Side-chain swaps in a nanobody against an archaeal isochorismatase-like protein

The target is an isochorismatase-like domain-containing protein from Archaea.

Target sequence: MSHNPRTTDTALLVIDMQNDFVNEGGYFAEAGQNLKVVRETIPHIKKALDYFRENEMLVIFTQTMHFKYTNSENWLNRRLGSSSALKICVPGTWGAEIIKELEPIEGEPIIIKHRYDSFLNTDLDLILRSGGIRNLVIAGTQTNLCVDSTARSACMRDYTTILLEDGVSSPEKDYQEAFLKNFHENFGYVMNLDKLKSMMTDQVKAE

Starting nanobody, numbered sequentially along the chain: EVQLVESGGGVVQPGGSLRLSCVASRIFDSRTVMAWYRQTPGNQRDWLATIAGIGETFYADSVKGRFTVSRDNAKNTVYLQMNSLRPEDTALYYCRDMNFNYWGQGTLVTVSS

Modelled complex:
Amino acid sequence: MSHNPRTTDTALLVIDMQNDFVNEGGYFAEAGQNLKVVRETIPHIKKALDYFRENEMLVIFTQTMHFKYTNSENWLNRRLGSSSALKICVPGTWGAEIIKELEPIEGEPIIIKHRYDSFLNTDLDLILRSGGIRNLVIAGTQTNLCVDSTARSACMRDYTTILLEDGVSSPEKDYQEAFLKNFHENFGYVMNLDKLKSMMTDQVKAE
Amino acid sequence: EVQLVESGGGVVQPGGSLRLSCVASRIFDSRTVMAWYRQTPGNQRDWLATIAGIGETFYADSVKGRFTVSRDNAKNTVYLQMNSLRPEDTALYYCRDMNFNYWGQGTLVTVSS
Repeated sequence: MSHNPRTTDTALLVIDMQNDFVNEGGYFAEAGQNLKVVRETIPHIKKALDYFRENEMLVIFTQTMHFKYTNSENWLNRRLGSSSALKICVPGTWGAEIIKELEPIEGEPIIIKHRYDSFLNTDLDLILRSGGIRNLVIAGTQTNLCVDSTARSACMRDYTTILLEDGVSSPEKDYQEAFLKNFHENFGYVMNLDKLKSMMTDQVKAE
Repeated sequence: EVQLVESGGGVVQPGGSLRLSCVASRIFDSRTVMAWYRQTPGNQRDWLATIAGIGETFYADSVKGRFTVSRDNAKNTVYLQMNSLRPEDTALYYCRDMNFNYWGQGTLVTVSS
């Protein structure tokens, strides 16, 4: 990292921590996916949220939602079984809501997205630029999908990009290992909250 | 900051109709997602309807066919038309800005004879 991050130029992005992906009774749980790994990230993401909120730093969430007009034929048929986009994170359902443990507070932007990349056809870049953000800390799920797509996009948009090591998850251990390794080697940084705090600097002292 | 002001609540007989309005302090566009919820004492807020994008709507099963959500982007206003009202529709009704997680203060609907 060529410069230490500052509280005034660093934001947290929490990706897709929604009930359908994360909680018992949600779509992934009912489809038989093991939730242990994603749920183990929750206390780490919560600590990061608390730190950012306590320091009046920018916090942004994403919510995946699918609308009729955003569900292109190509998207719905990109793989066998991709019609799940018609049933998962249905707008207004409990499944689509961000989990209670990480509940957004009033005024925290929520990026409603329709693809893996949180920048694609959203206001995310505008919000970050308007906030003077140079460093983006990413948490959420899944490391190999929405997190990866977003983190690479952030890097290519000239954000210093940091994956929160214990705040990102994939249900596949080999994906978790491979994608974090590739990201660290080619795109940005992978670290936990304690390491990030140790590098954080306050605002330049007013004269 | 976004302010949301609901109006149109009141007392109505079973089978009657009301139209709720929610005026927002921000400009609506094709990315704006607005929703209606209701809450009875001692219970969590229940989702009712969402209007998203350029007009796609979604409804909870309990209100489908009776409630219609709509919006007027020129007025930065979302509406909830409630028909065939029942005593169990008695609640405090809230609008929500889904993009910034703002809630209105609510408007009371009472359905009683």

All structures and changes in binding are computed, and none has been confirmed by measurement.

The first variant is T50Y, in CDR2, where the threonine only grazes target P91 and G92. Predicted binding is diminished, so the starting design remains the template. The tyrosine packs against target M65, P91 and G92, and binder N101 gains backbone contacts, but binder Y37 and R96 lose their polar links to target E97. The larger ring may shift the nanobody's seating.

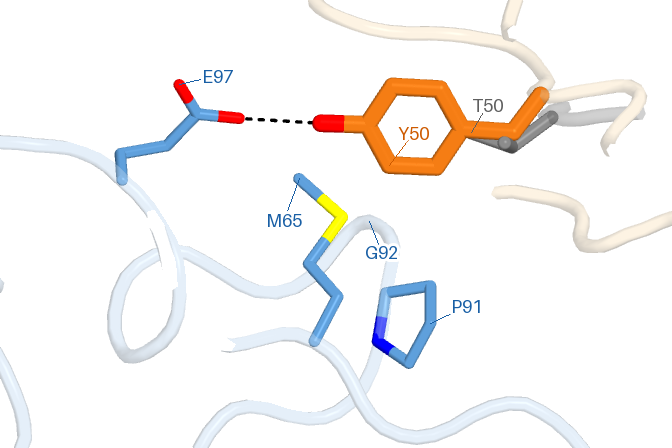
T50Y with target M65, P91, G92 and E97, showing the old side chain in gray, the new in orange and target residues in blue. In every panel, a dashed line is a polar contact in that particular model; only those that persist from model to model count as bonds in the text.

N99G alters a CDR3 asparagine whose backbone hydrogen-bonds to that of target I110, a strand residue. With this swap, predicted binding appears diminished. The variant cannot be placed reliably on the target. Glycine's flexibility may loosen the loop where it meets the strand.

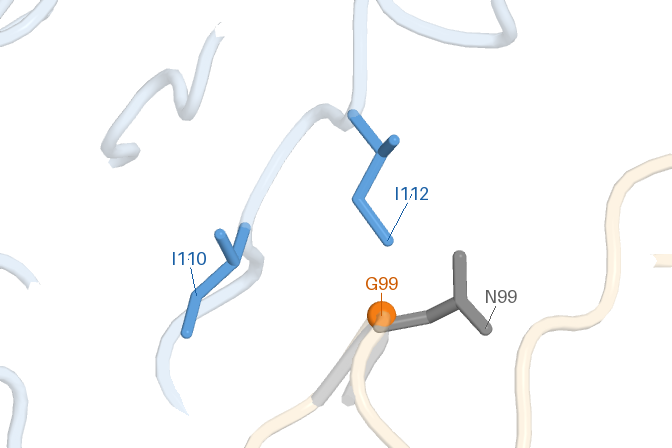
N99G with target I110 and I112.

R31L replaces a CDR1 arginine that rests against target T122 and D123 and forms a salt bridge with the latter. The variant's predicted affinity is higher than the template's, and it becomes the new template. Leucine keeps the packing without the charge pair. Nonpolar contact may matter more here, as an exposed salt bridge often gains little over hydration.

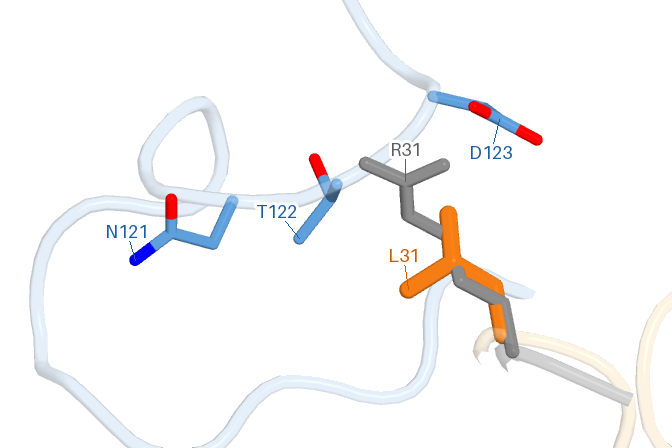
R31L with target N121, T122 and D123.

I54L changes a CDR2 isoleucine lying against target Y69. The expected effect on affinity is beneficial, and the template now carries R31L+I54L. Leucine retains the contact, and its backbone gains a hydrogen bond to Y69. Moving the branch point away from the main chain may let the loop settle more comfortably.

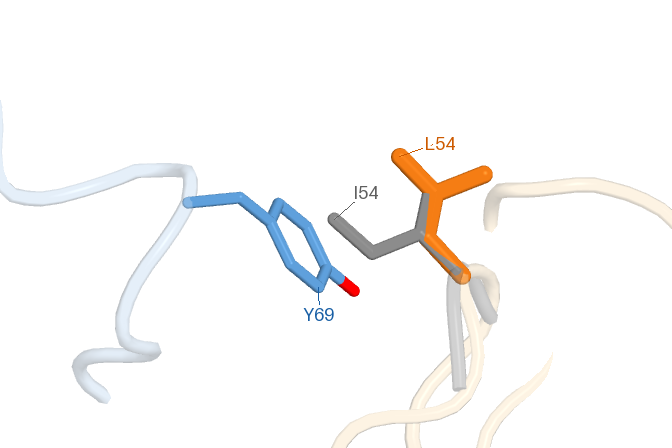
I54L with target Y69.

L54Y exchanges that leucine, with its packing and backbone hydrogen bond to target Y69. The variant shows essentially unchanged predicted binding, and leucine stays. Tyrosine also packs against Y69 but lacks the hydrogen bond. Its broader surface may compensate, and it too is unbranched next to the backbone.

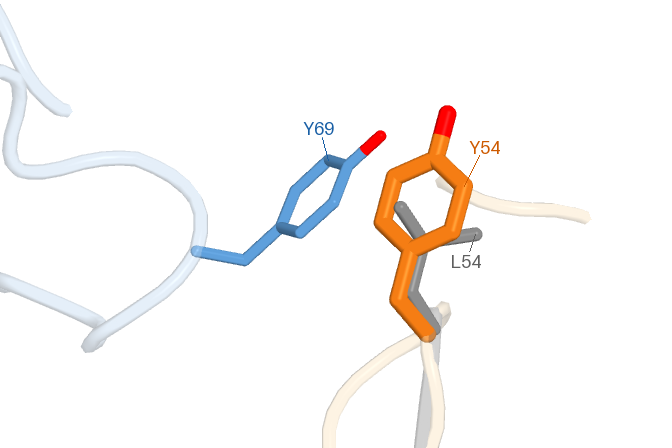
L54Y with target Y69.

F100N replaces a CDR3 phenylalanine that leans on target P109 and forms a main-chain hydrogen bond with target G107. If this swap is made, binding is predicted to be poorer. The G107 bond survives and binder N101 adds its own, but the P109 packing disappears. A polar amide may be a poor neighbor for the nonpolar proline ring.

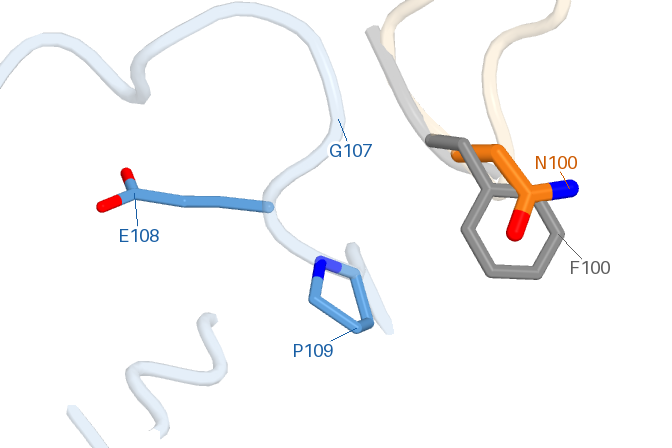
F100N with target G107, E108 and P109.

F100H puts histidine in place of the same phenylalanine beside target G107 and P109. Computed binding is greatly diminished. The backbone bonds match those of the asparagine variant, P109 packing is again absent, and binder L31 loses contact with target T122. A bulky polar ring seems unsuitable, and its effect may spread across the interface.

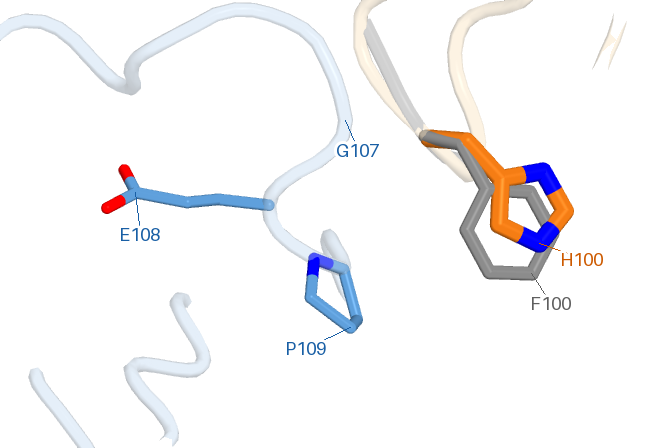
F100H with target G107, E108 and P109.

Y102G removes a CDR3 tyrosine side chain that covers target E106 and G107. In its presence, modelled binding appears diminished. Glycine makes only a faint contact with E106. Lost coverage of this target loop probably accounts for the decline, perhaps along with added flexibility.

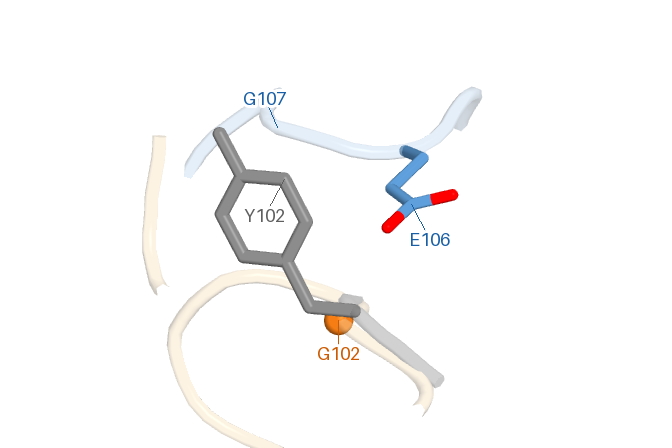
Y102G with target E106 and G107.

N99S shortens the asparagine that pairs with the backbone of target I110. Predicted affinity is far lower than the template's. Serine keeps that bond and binder W47 gains contact with target T93, but binder L31, F100 and W103 lose contacts with target T122, P109 and E106, respectively. The asparagine side chain may therefore help shape CDR3.

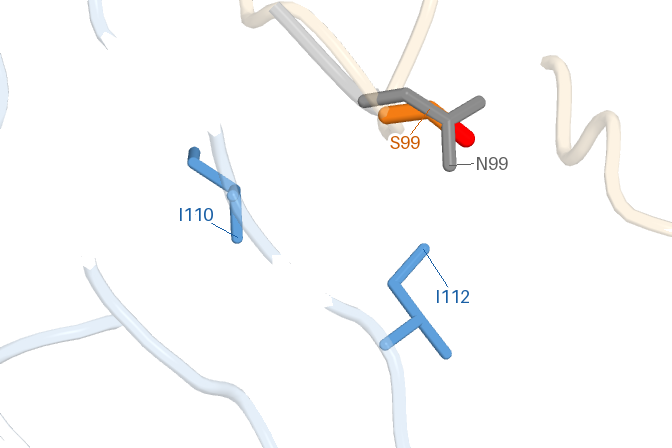
N99S with target I110 and I112.

N101T changes a CDR3 asparagine that hydrogen-bonds to the backbone of target P104 and packs against target I110. The computed effect on affinity is detrimental. Threonine only brushes target P104, E106 and I110, and binder W103 loses its backbone bond to E106. The shorter, branched side chain probably cannot reach the main-chain groups available to the amide.

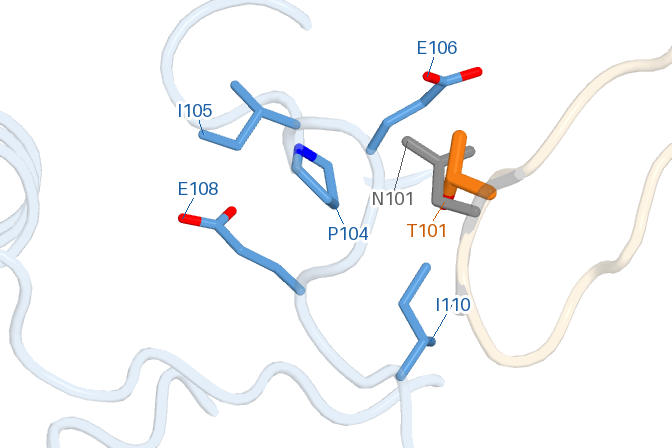
N101T with target P104, I105, E106, E108 and I110.

F100A trims the phenylalanine that contacts target G107 and P109 to a methyl group. The variant shows better predicted binding, and the template becomes R31L+I54L+F100A. Alanine itself makes little contact. Binder N101 trades its bond to target P104 for a backbone bond to G107, binder W103 packs against target E106, and the links to target E97 are lost. The N101 bond to G107 also forms with asparagine or histidine at position 100, so it cannot alone explain the gain. A small nonpolar residue may let the loop settle without the cost of a polar group beside P109.

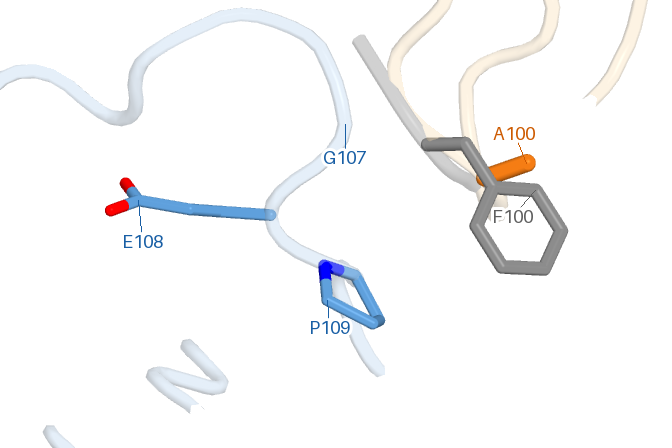
F100A with target G107, E108 and P109.

F58L replaces a CDR2 phenylalanine that packs against both F67 and P91 of the target. With this swap, binding is expected to be much poorer. Leucine retains only the P91 contact, and binder W103 no longer packs against target E106, although the links to target E97 return. The aromatic ring seems necessary to span F67 and P91.

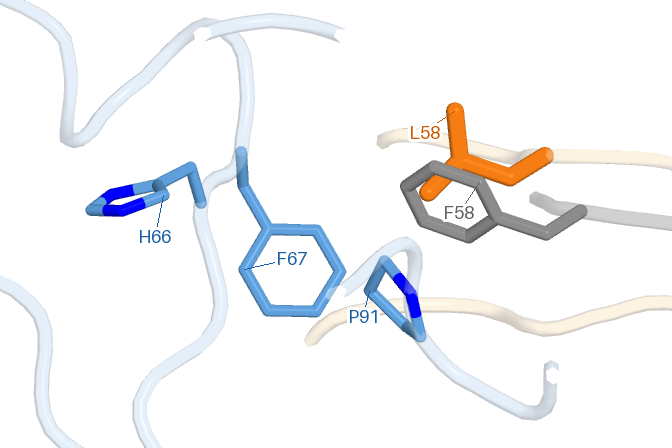
F58L with target H66, F67 and P91.

E56K reverses the charge of a CDR2 glutamate that lies against target F67 and K68 and hydrogen-bonds to the K68 backbone. Predicted binding is sharply diminished. No dependable bound arrangement emerges. Lysine cannot accept a hydrogen bond as the carboxylate does, and it may be repelled by K68.

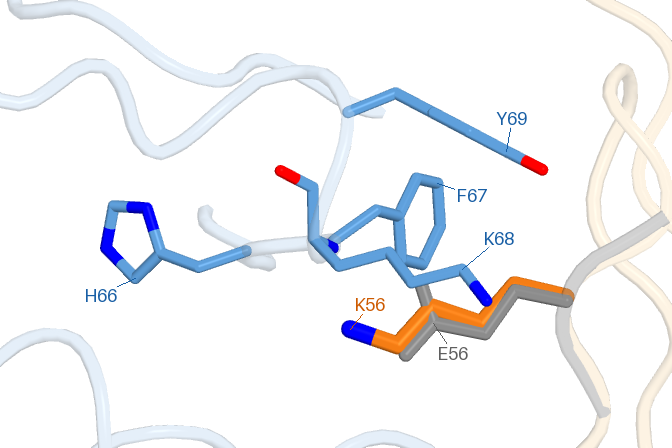
E56K, laid onto the template's pose, with target H66, F67, K68 and Y69.

F58T substitutes a small polar residue for the ring spanning target F67 and P91. In its presence, computed binding appears greatly diminished. Threonine merely skims target V90 and P91, and binder V33 loses contact with F67, while binder E56 gains contact with target Y69. As with leucine, leaving F67 less covered is the likely cost.

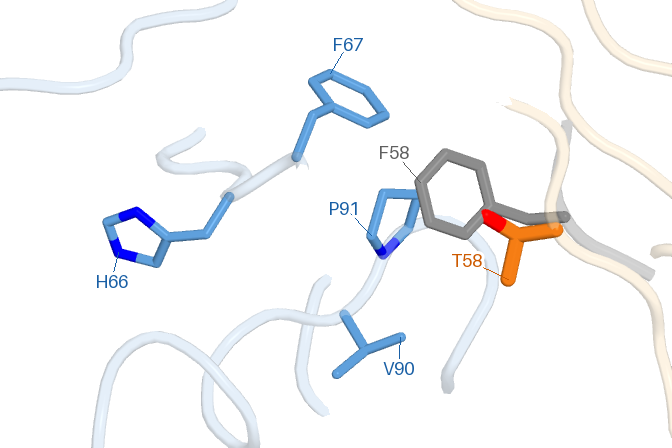
F58T with target H66, F67, V90 and P91.

Y102H places a smaller ring where tyrosine covers target E106 and G107. Modelled affinity is lower than the template's. Histidine makes only slight contact with either residue. Together with the glycine variant, this suggests that the site needs tyrosine's reach and surface.

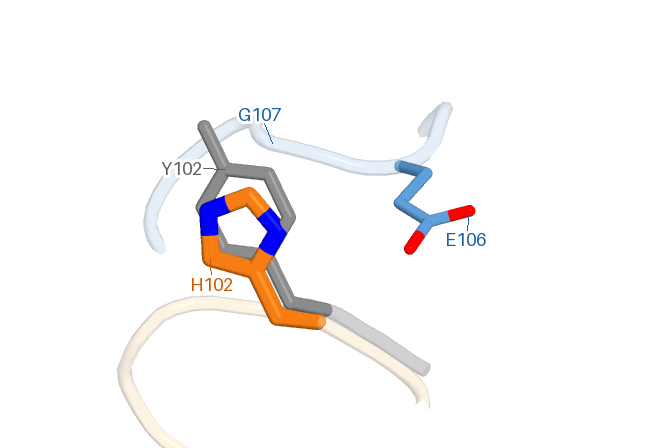
Y102H with target E106 and G107.

N99L replaces the asparagine bonded to the backbone of target I110 with a nonpolar residue of similar size. The predicted effect on affinity is strongly detrimental. The variant has no reliable placement on the target. Since glycine and serine also fare poorly, the amide itself may matter, although the observed backbone contact in the model does not explain why.

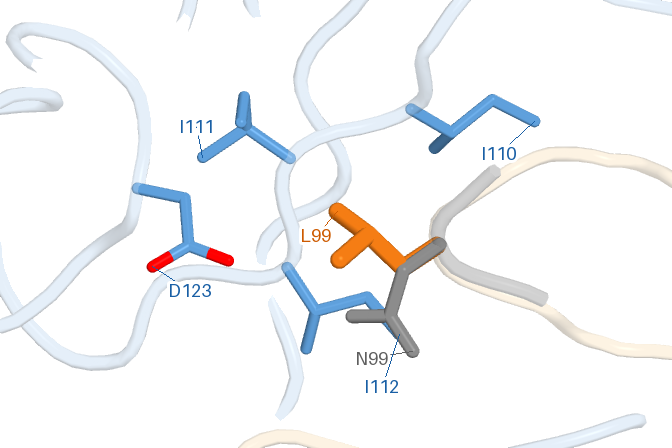
N99L with target I110, I111, I112 and D123.

The best design overall is R31L+I54L+F100A, with a confidently modelled interface and far better predicted binding than the start.

Final sequence: EVQLVESGGGVVQPGGSLRLSCVASRIFDSLTVMAWYRQTPGNQRDWLATIAGLGETFYADSVKGRFTVSRDNAKNTVYLQMNSLRPEDTALYYCRDMNANYWGQGTLVTVSS

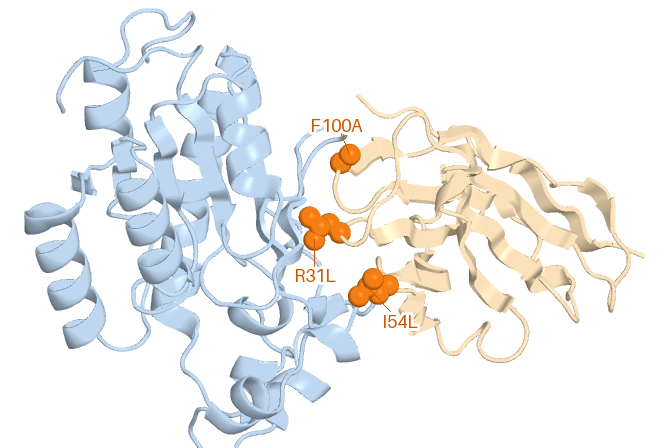
The final complex, with the target in pale blue, the binder in pale orange and side chains that differ from the start as orange spheres.

The predictions favor a binder that covers the target's F67 and P91 patch and follows its backbone from I105 to I110. On the first surface, they favor aromatic F58, flanked by binder V33 and A52, and acidic E56 beside target K68. Leucine or tyrosine at binder position 54 suits target Y69, and leucine at position 31 suits target T122. Along the second surface, they favor asparagine at binder positions 99 and 101 for the hydrogen-bonded stretch, small nonpolar alanine at 100, and the large ring of Y102 over target E106 and G107, with binder W103 also resting on E106.

They disfavor tyrosine at binder position 50, a positive charge at 56, smaller side chains at 58 or 102, polar residues at 100, and every tested replacement of either asparagine. The salt bridges to target D123 and E97 appear dispensable. Binder D29 remains close to the like charge of target D123, and the effect of changing it is untested.